A leucine sits in a loop on the biotinyl-binding domain of the mitochondrial methylcrotonoyl-CoA carboxylase alpha subunit from Arabidopsis thaliana. It shares our target site with valines, a proline and several charged residues, and our binder is a 118-residue nanobody.

The target sequence: SETSSHPPGTIVAPMAGLVVKVLVENEAKVDQGQPILVLEAMKMEHVVKAPSSGSIQDLKVKAGQQVSDGSALFRIK

The starting binder: QVQLVESGGGLVQAGGSLRLSCAASGFTFSTYNNAWFRRAPGKEREFVAAIYPTYPRPFYTDSVKGRFTISRDHAKNTVSLQMNSLRPEDTAVYYCATQDKSGRYKYWGQGTRVTVSA

Structure prediction before any mutation:
């Protein structure tokens, strides 16, 4: 399966940017609205938040990592 | 033994203010991530605000930005939430929580009830 079929609950980068800070680890239980990581794009910081309660999965991005628009960041299961 | 105790809840009219406080025993807030969450009647618990020692800015859910301020008082070992311009939609039980290093909020208070009347 290719990129158009991300696993259910996948959260993607809303724009290309640098991961400045990752605030949780894999398998952390999170609540709706909880900040997960911070991206810097166009000299502004953008907070990526949990859209729902659940458990963080497939979180492989690290601080210092550059991501592209639409890159998978993590999944909530 | 770690304990978190919230206080400062109550009944207030819309447009009013309340200051919630969270006192800790059994650990010191200054090196830990601290947050407020809330649960409105019939809804899932949601994130409200957090302060992280390793990041220079507090985090807020969009609906409270500009109205709520999270702060720490190291001398009193407390975390506070100043809530201004309150709306009926802010009615909820508010919980103080402390995050372990895995990003899990492991320690929780019992909650303080806030009711905002129209």
């Amino acid at each position: 399966s290719e990129t158009s079929s991300h696993p259910p609950g996948t959260i993607v980068a809303p724009m290309a940017g640098l991961v400045v800070k990752v605030l949780v680890e894999n398998e952390a239980k999170v609540d709706q609205g909880q900040p997960i990581l911070v991206l810097e794009a166009m000299k502004m910081e953008h907070v990526v938040k949990a859209p729902s309660s659940g458990s963080i999965q497939d979180l492989k991005v690290k601080a210092g990592q550059q991501v592209s628009d639409g890159s998978a960041l993590f999944r909530i299961k | 033994q770690v304990q978190l105790v919230e206080s400062g809840g109550g009944l207030v009219q819309a447009g009013g203010s309340l200051r919630l406080s969270c006192a800790a025993s059994g650990f010191t807030f200054s090196t830990y991530n601290n947050a407020w969450f809330r649960r409105a009647p019939g809804k899932e618990r949601e994130f409200v605000a957090a302060i992280y020692p390793t990041y220079p800015r507090p985090f807020y859910t969009d609906s409270v930005k500009g109205r709520f301020t999270i702060s720490r008082d190291h001398a009193k070992n407390t975390v506070s939430l100043q809530m201004n311009s309150l709306r009926p939609e802010d009615t909820a039980v508010y919980y103080c929580a402390t995050q372990d290093k895995s990003g899990r909020y492991k320690y929780w208070g019992q909650g303080t009830r806030v009711t905002v009347s129209a």

Every structure and binding outcome here is a computed prediction, with no measurement behind it. Numbering runs sequentially along each chain, not by an antibody scheme. Each round modifies the reference, the best design so far.

Problem: Up, down, or flat: predicted binding after the binder substitutions P56D in CDR2 and Q99K in CDR3?

Solution: Far down. Binder P56 has no steady target contact, and Q99 only grazes target L23, V24 and Q34. The variant cannot be placed on the target with confidence. Losing proline may loosen CDR2, or a new charge may be poorly accommodated, but we cannot separate the substitutions. The starting design remains the reference.

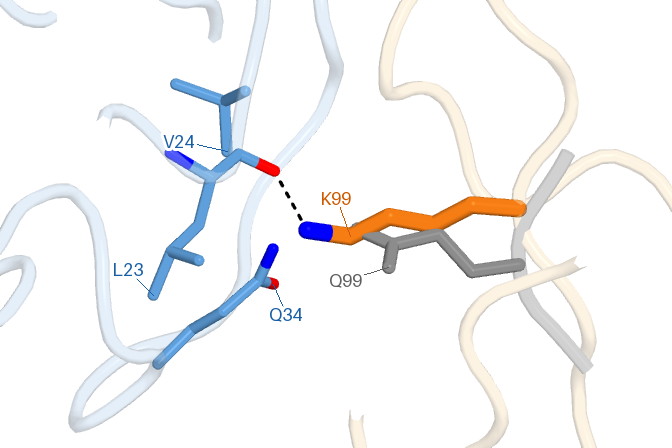
Q99K is shown near target L23, V24 and Q34, with the old side chain gray, the new one orange and target residues blue. In every panel, a dashed line is a polar contact in that particular model; a bond that most other predictions lack is treated as absent in the text.

Problem: If you try S102H and G103Q together in CDR3, what do you anticipate for binding?

Solution: A slight predicted improvement. Binder H102 keeps serine's backbone hydrogen bond with target E25 and adds packing against target L23 and V24. Binder Q103, like the glycine before it, only brushes the target. The ring's cover of nonpolar surface may explain the gain, though neither substitution is tested alone. Both enter the reference.

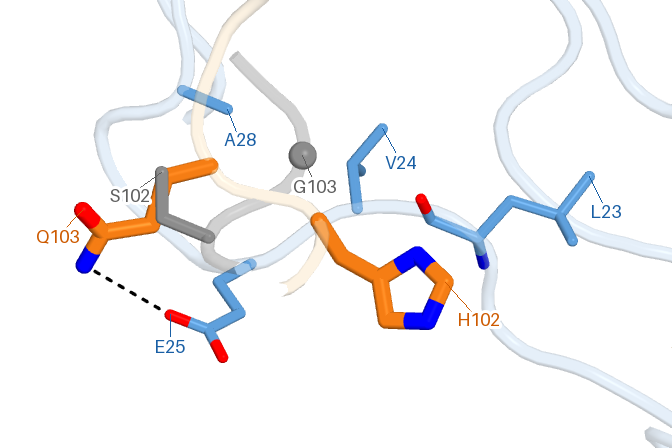
S102H and G103Q are shown with target L23, V24, E25 and A28.

Problem: True or false: the CDR3 variant K106R and the reference are predicted to bind about equally?

Solution: True. Neither lysine nor arginine makes steady contact from this position, and the positive charge is preserved. Elsewhere, binder R104 gains hydrogen bonds to the backbone of target N26 and E27, while binder Y60 loses its backbone bond to target K49. There is no net benefit, so we keep K106.

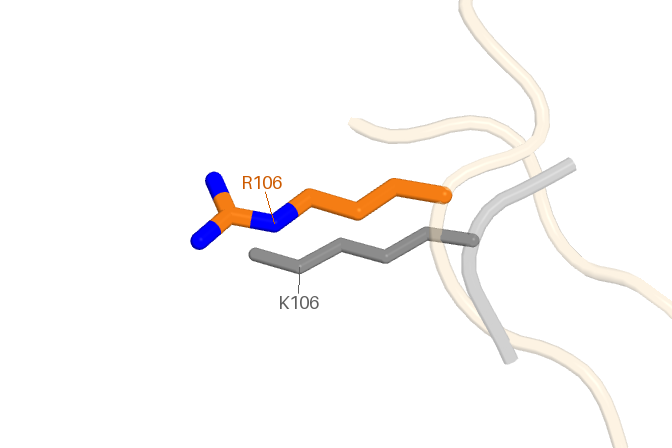
K106R is shown with no target residue close enough to draw.

Problem: Does D100G, in CDR3, render the binder less effective?

Solution: No, it is about equally effective in the prediction. Neither aspartate nor glycine engages the target steadily, which probably explains the tolerance. Other contacts shift: binder Y52 gains packing against target P35, for example, and binder T54 loses its hydrogen bond to target K21. The reference stands.

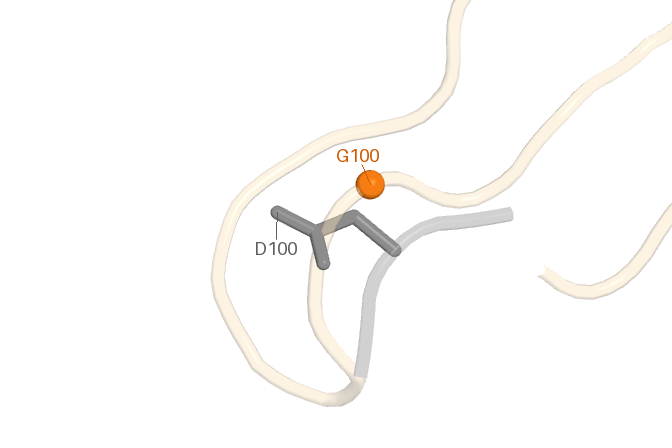
D100G is shown, without any target residue in range.

Problem: If we make T54A in CDR2, do we lose affinity?

Solution: Yes, predicted affinity falls. Binder T54 hydrogen-bonds to target K21, whereas alanine has no hydroxyl and hardly reaches it. The salt bridge from binder R57 to target E45 also disappears. Since the K21 bond vanishes without net cost in the previous round, a wider disturbance of CDR2 may be the better explanation. We keep T54.

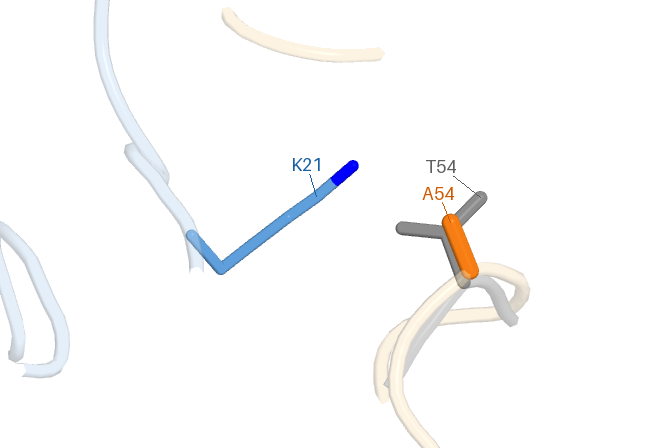
T54A is shown beside target K21.

Problem: Any binding penalty from H102W in CDR3?

Solution: Yes, a predicted penalty. Histidine lies against target L23 and V24 and makes a backbone hydrogen bond with target E25. Tryptophan gives up these interactions and merely skims E25. The larger ring probably cannot fit where histidine does, so its extra nonpolar surface goes unused. H102 stays.

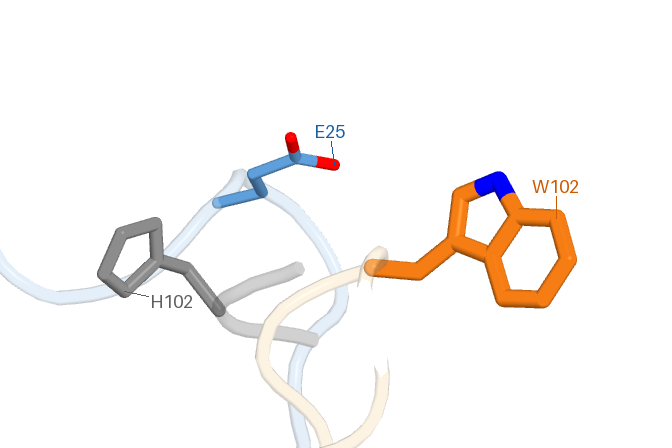
H102W is shown near target E25, with the old binder laid onto the new pose.

Problem: Does predicted binding go up, go down, or stay flat after K101E in CDR3?

Solution: It stays flat. You might expect repulsion from target E25, but both lysine and glutamate make only glancing contact with it. A charge largely surrounded by water plausibly matters little, even when reversed. The reference keeps K101.

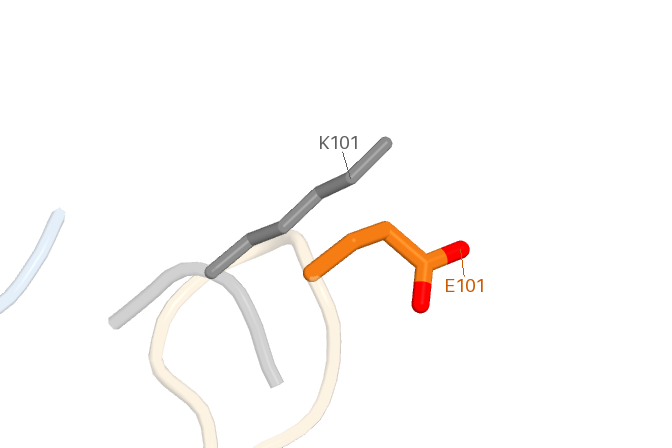
K101E is shown with no target residue near enough to include.

Problem: What would you expect for binding from Y55R in CDR2?

Solution: A large predicted decline. Binder Y55 rests against target V38 and E45 and hydrogen-bonds to E45. Arginine might seem a natural partner for that glutamate, yet the variant has no reliable bound arrangement to inspect. We can infer that the spot suits an aromatic ring with a polar tip, and another positive charge near binder R57 and target K21 may also be unwelcome. We keep Y55.

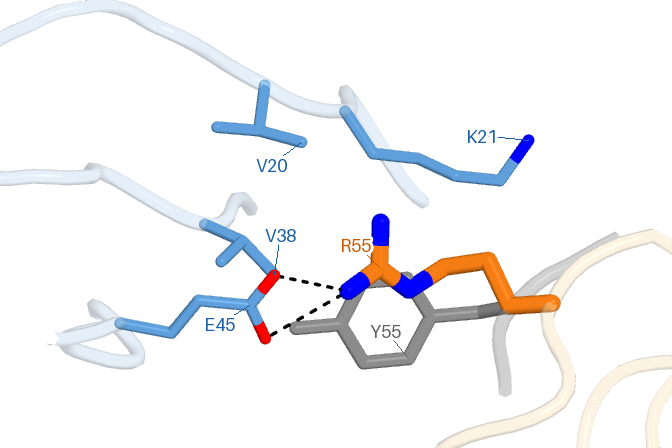
Y55R is shown with target V20, K21, V38 and E45.

Problem: True or false: Q99W, in CDR3, leaves binding about equal to that of the reference?

Solution: False; the variant is predicted to bind far better. Glutamine grazes target L23 and V24, and tryptophan only grazes target Q34, so direct contact does not explain the gain. Nearby, binder H102 gains a hydrogen bond to target E25, binder Q103 packs against target A28, and binder K106 bonds to the backbone of target K29. Binder T54 and Y105 lose contacts. Perhaps the bulky ring settles CDR3 into a more useful shape. W99 joins the reference.

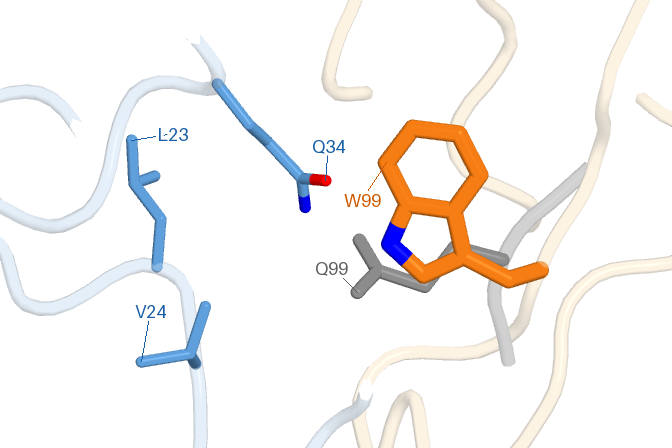
Q99W is shown with target L23, V24 and Q34.

Problem: Does R57K in CDR2 make the binder less effective?

Solution: No, its predicted binding is about the same. Both arginine and lysine form a salt bridge with target E45, suggesting that either long, positive side chain can do this job. Some CDR3 contacts rearrange without a net gain, and R57 stays.

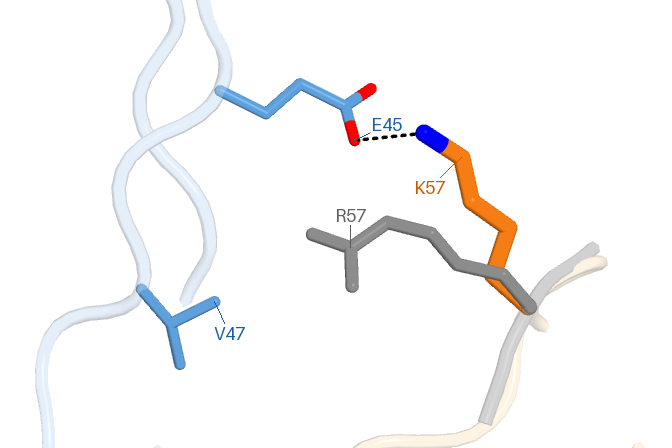
R57K is shown beside target E45 and V47.

Problem: If we make Q103G, returning this CDR3 position to glycine, do we lose affinity?

Solution: No, we gain slightly in predicted affinity. In the current reference, binder Q103 packs against target A28 and hydrogen-bonds to target K29 and Q34. Glycine keeps only the backbone-to-backbone bond with K29, while binder R104 gains packing against target E27. The backbone pairing may be what counts, with glycine letting the loop adopt it more easily. G103 is carried forward.

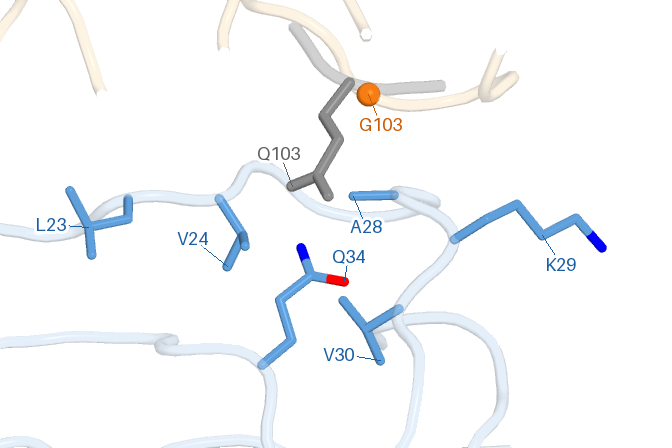
Q103G is shown among target L23, V24, A28, K29, V30 and Q34.

Problem: Is there any binding penalty from K106Q in CDR3?

Solution: Yes, the prediction shows a penalty. By now binder K106 forms a salt bridge with target D31 and hydrogen-bonds to target Q34 and the K29 backbone. Neutral glutamine retains only the K29 bond. Binder G103 also loses its backbone pairing, and binder R104 its hold on target E27. Positive charge here appears to anchor the loop. Notice that this position has no steady contact when we try K106R: a residue's role can change as its neighbours change. We keep K106.

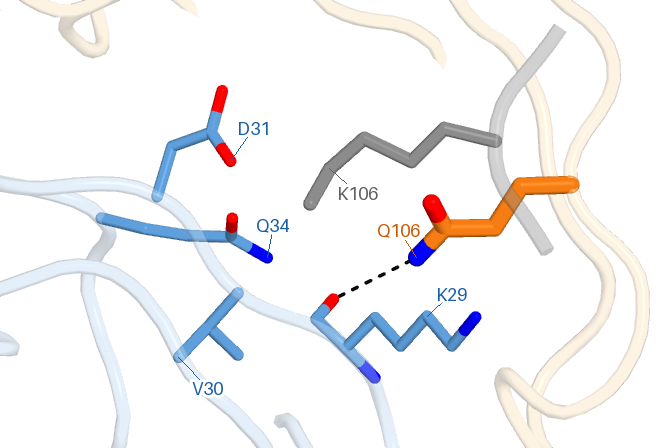
K106Q is shown with target K29, V30, D31 and Q34.

Problem: Up, down, or flat: predicted binding after Y52F in CDR2?

Solution: Flat. Both rings lie against target L23, so the tyrosine hydroxyl seems dispensable. Elsewhere, binder T54 gains a backbone hydrogen bond to target K21, and binder R104 loses its salt bridge with target E27. The reference retains Y52.

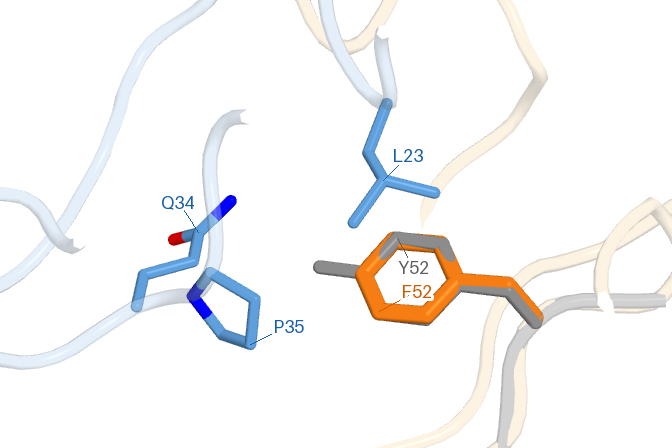
Y52F is shown with target L23, Q34 and P35.

Problem: If you try F59Y in CDR2, what outcome do you anticipate?

Solution: A decline in predicted binding. Binder F59 covers a nonpolar patch formed by target L23, P35, V38 and V47. Tyrosine gains a hydrogen bond to target K21 but loses V38 and V47. Its neighbours shift too: binder Y52 leaves target L23, and binder Y55 picks up L23 while losing its V38 packing and E45 hydrogen bond. Satisfying the new hydroxyl probably displaces the aromatic cluster, costing more than the bond returns. F59 stays.

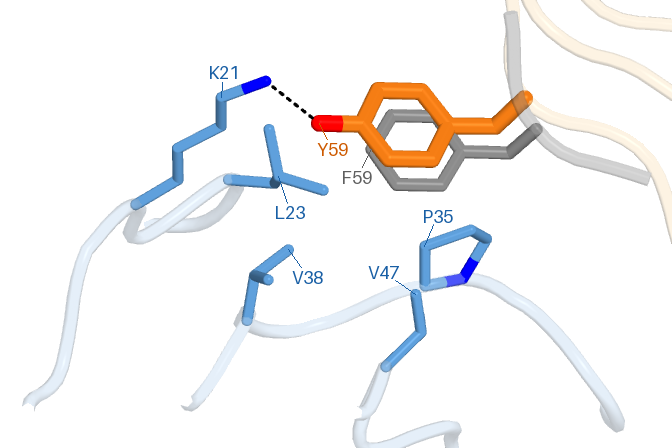
F59Y is shown with target K21, L23, P35, V38 and V47.

Problem: True or false: a variant carrying both W99Q and K106N in CDR3 binds about as well as the reference?

Solution: False; it is predicted to bind far worse. Binder W99 now packs against target Q34, which glutamine scarcely reaches. Asparagine at 106, shorter than lysine and uncharged, keeps none of the links to target K29, D31 and Q34. Binder G103 loses its backbone bond with K29, and binder W108 its packing against D31. Earlier rounds suggest that both substitutions hurt, though we cannot apportion the loss. Neither is kept.

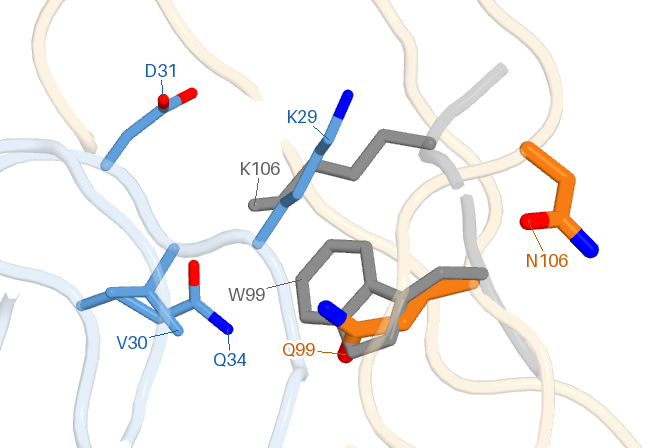
K106N and W99Q are shown with target K29, V30, D31 and Q34.

The best design is the reference left by Q103G. It differs from the start only by Q99W and S102H, has a confidently modelled interface, and is predicted to bind far better.

Its sequence: QVQLVESGGGLVQAGGSLRLSCAASGFTFSTYNNAWFRRAPGKEREFVAAIYPTYPRPFYTDSVKGRFTISRDHAKNTVSLQMNSLRPEDTAVYYCATWDKHGRYKYWGQGTRVTVSA

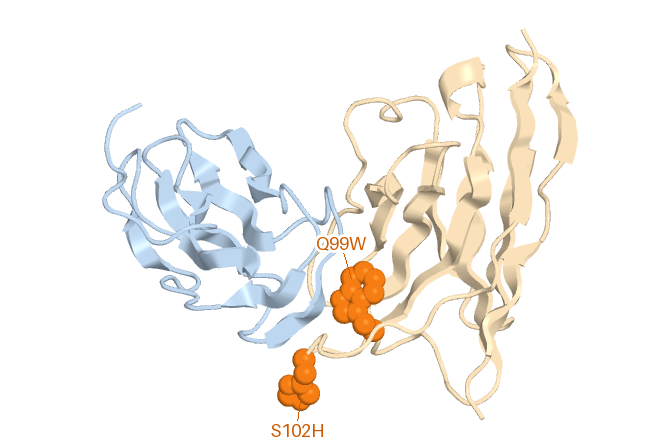
The whole final complex is shown with the target pale blue, the binder pale orange and the side chains that differ from the start as orange spheres.

So what does this target want? In CDR2, the predictions favor aromatic rings over the patch of target L23, P35, V38 and V47: phenylalanine at binder position 59, tyrosine at 55, where it also bonds to target E45, and either ring at 52. They accept arginine or lysine at 57, opposite E45, and prefer threonine to alanine at 54.

In CDR3, they favor tryptophan at 99, histidine at 102 beside target E25, and lysine at 106 facing target D31, with a slight preference for glycine at 103 against the target K29 backbone. The framework adds contacts that no round tests: binder F47 lies along target Q32 to P35, binder F37, R45 and W108 meet target D31, and binder D62 pairs with target K49.

The predictions argue against a hydroxyl on the ring at 59, arginine at 55, tryptophan at 102 and loss of the positive charge at 106. They offer no reward for the charge changes tried at 100 and 101, which hardly meet the target.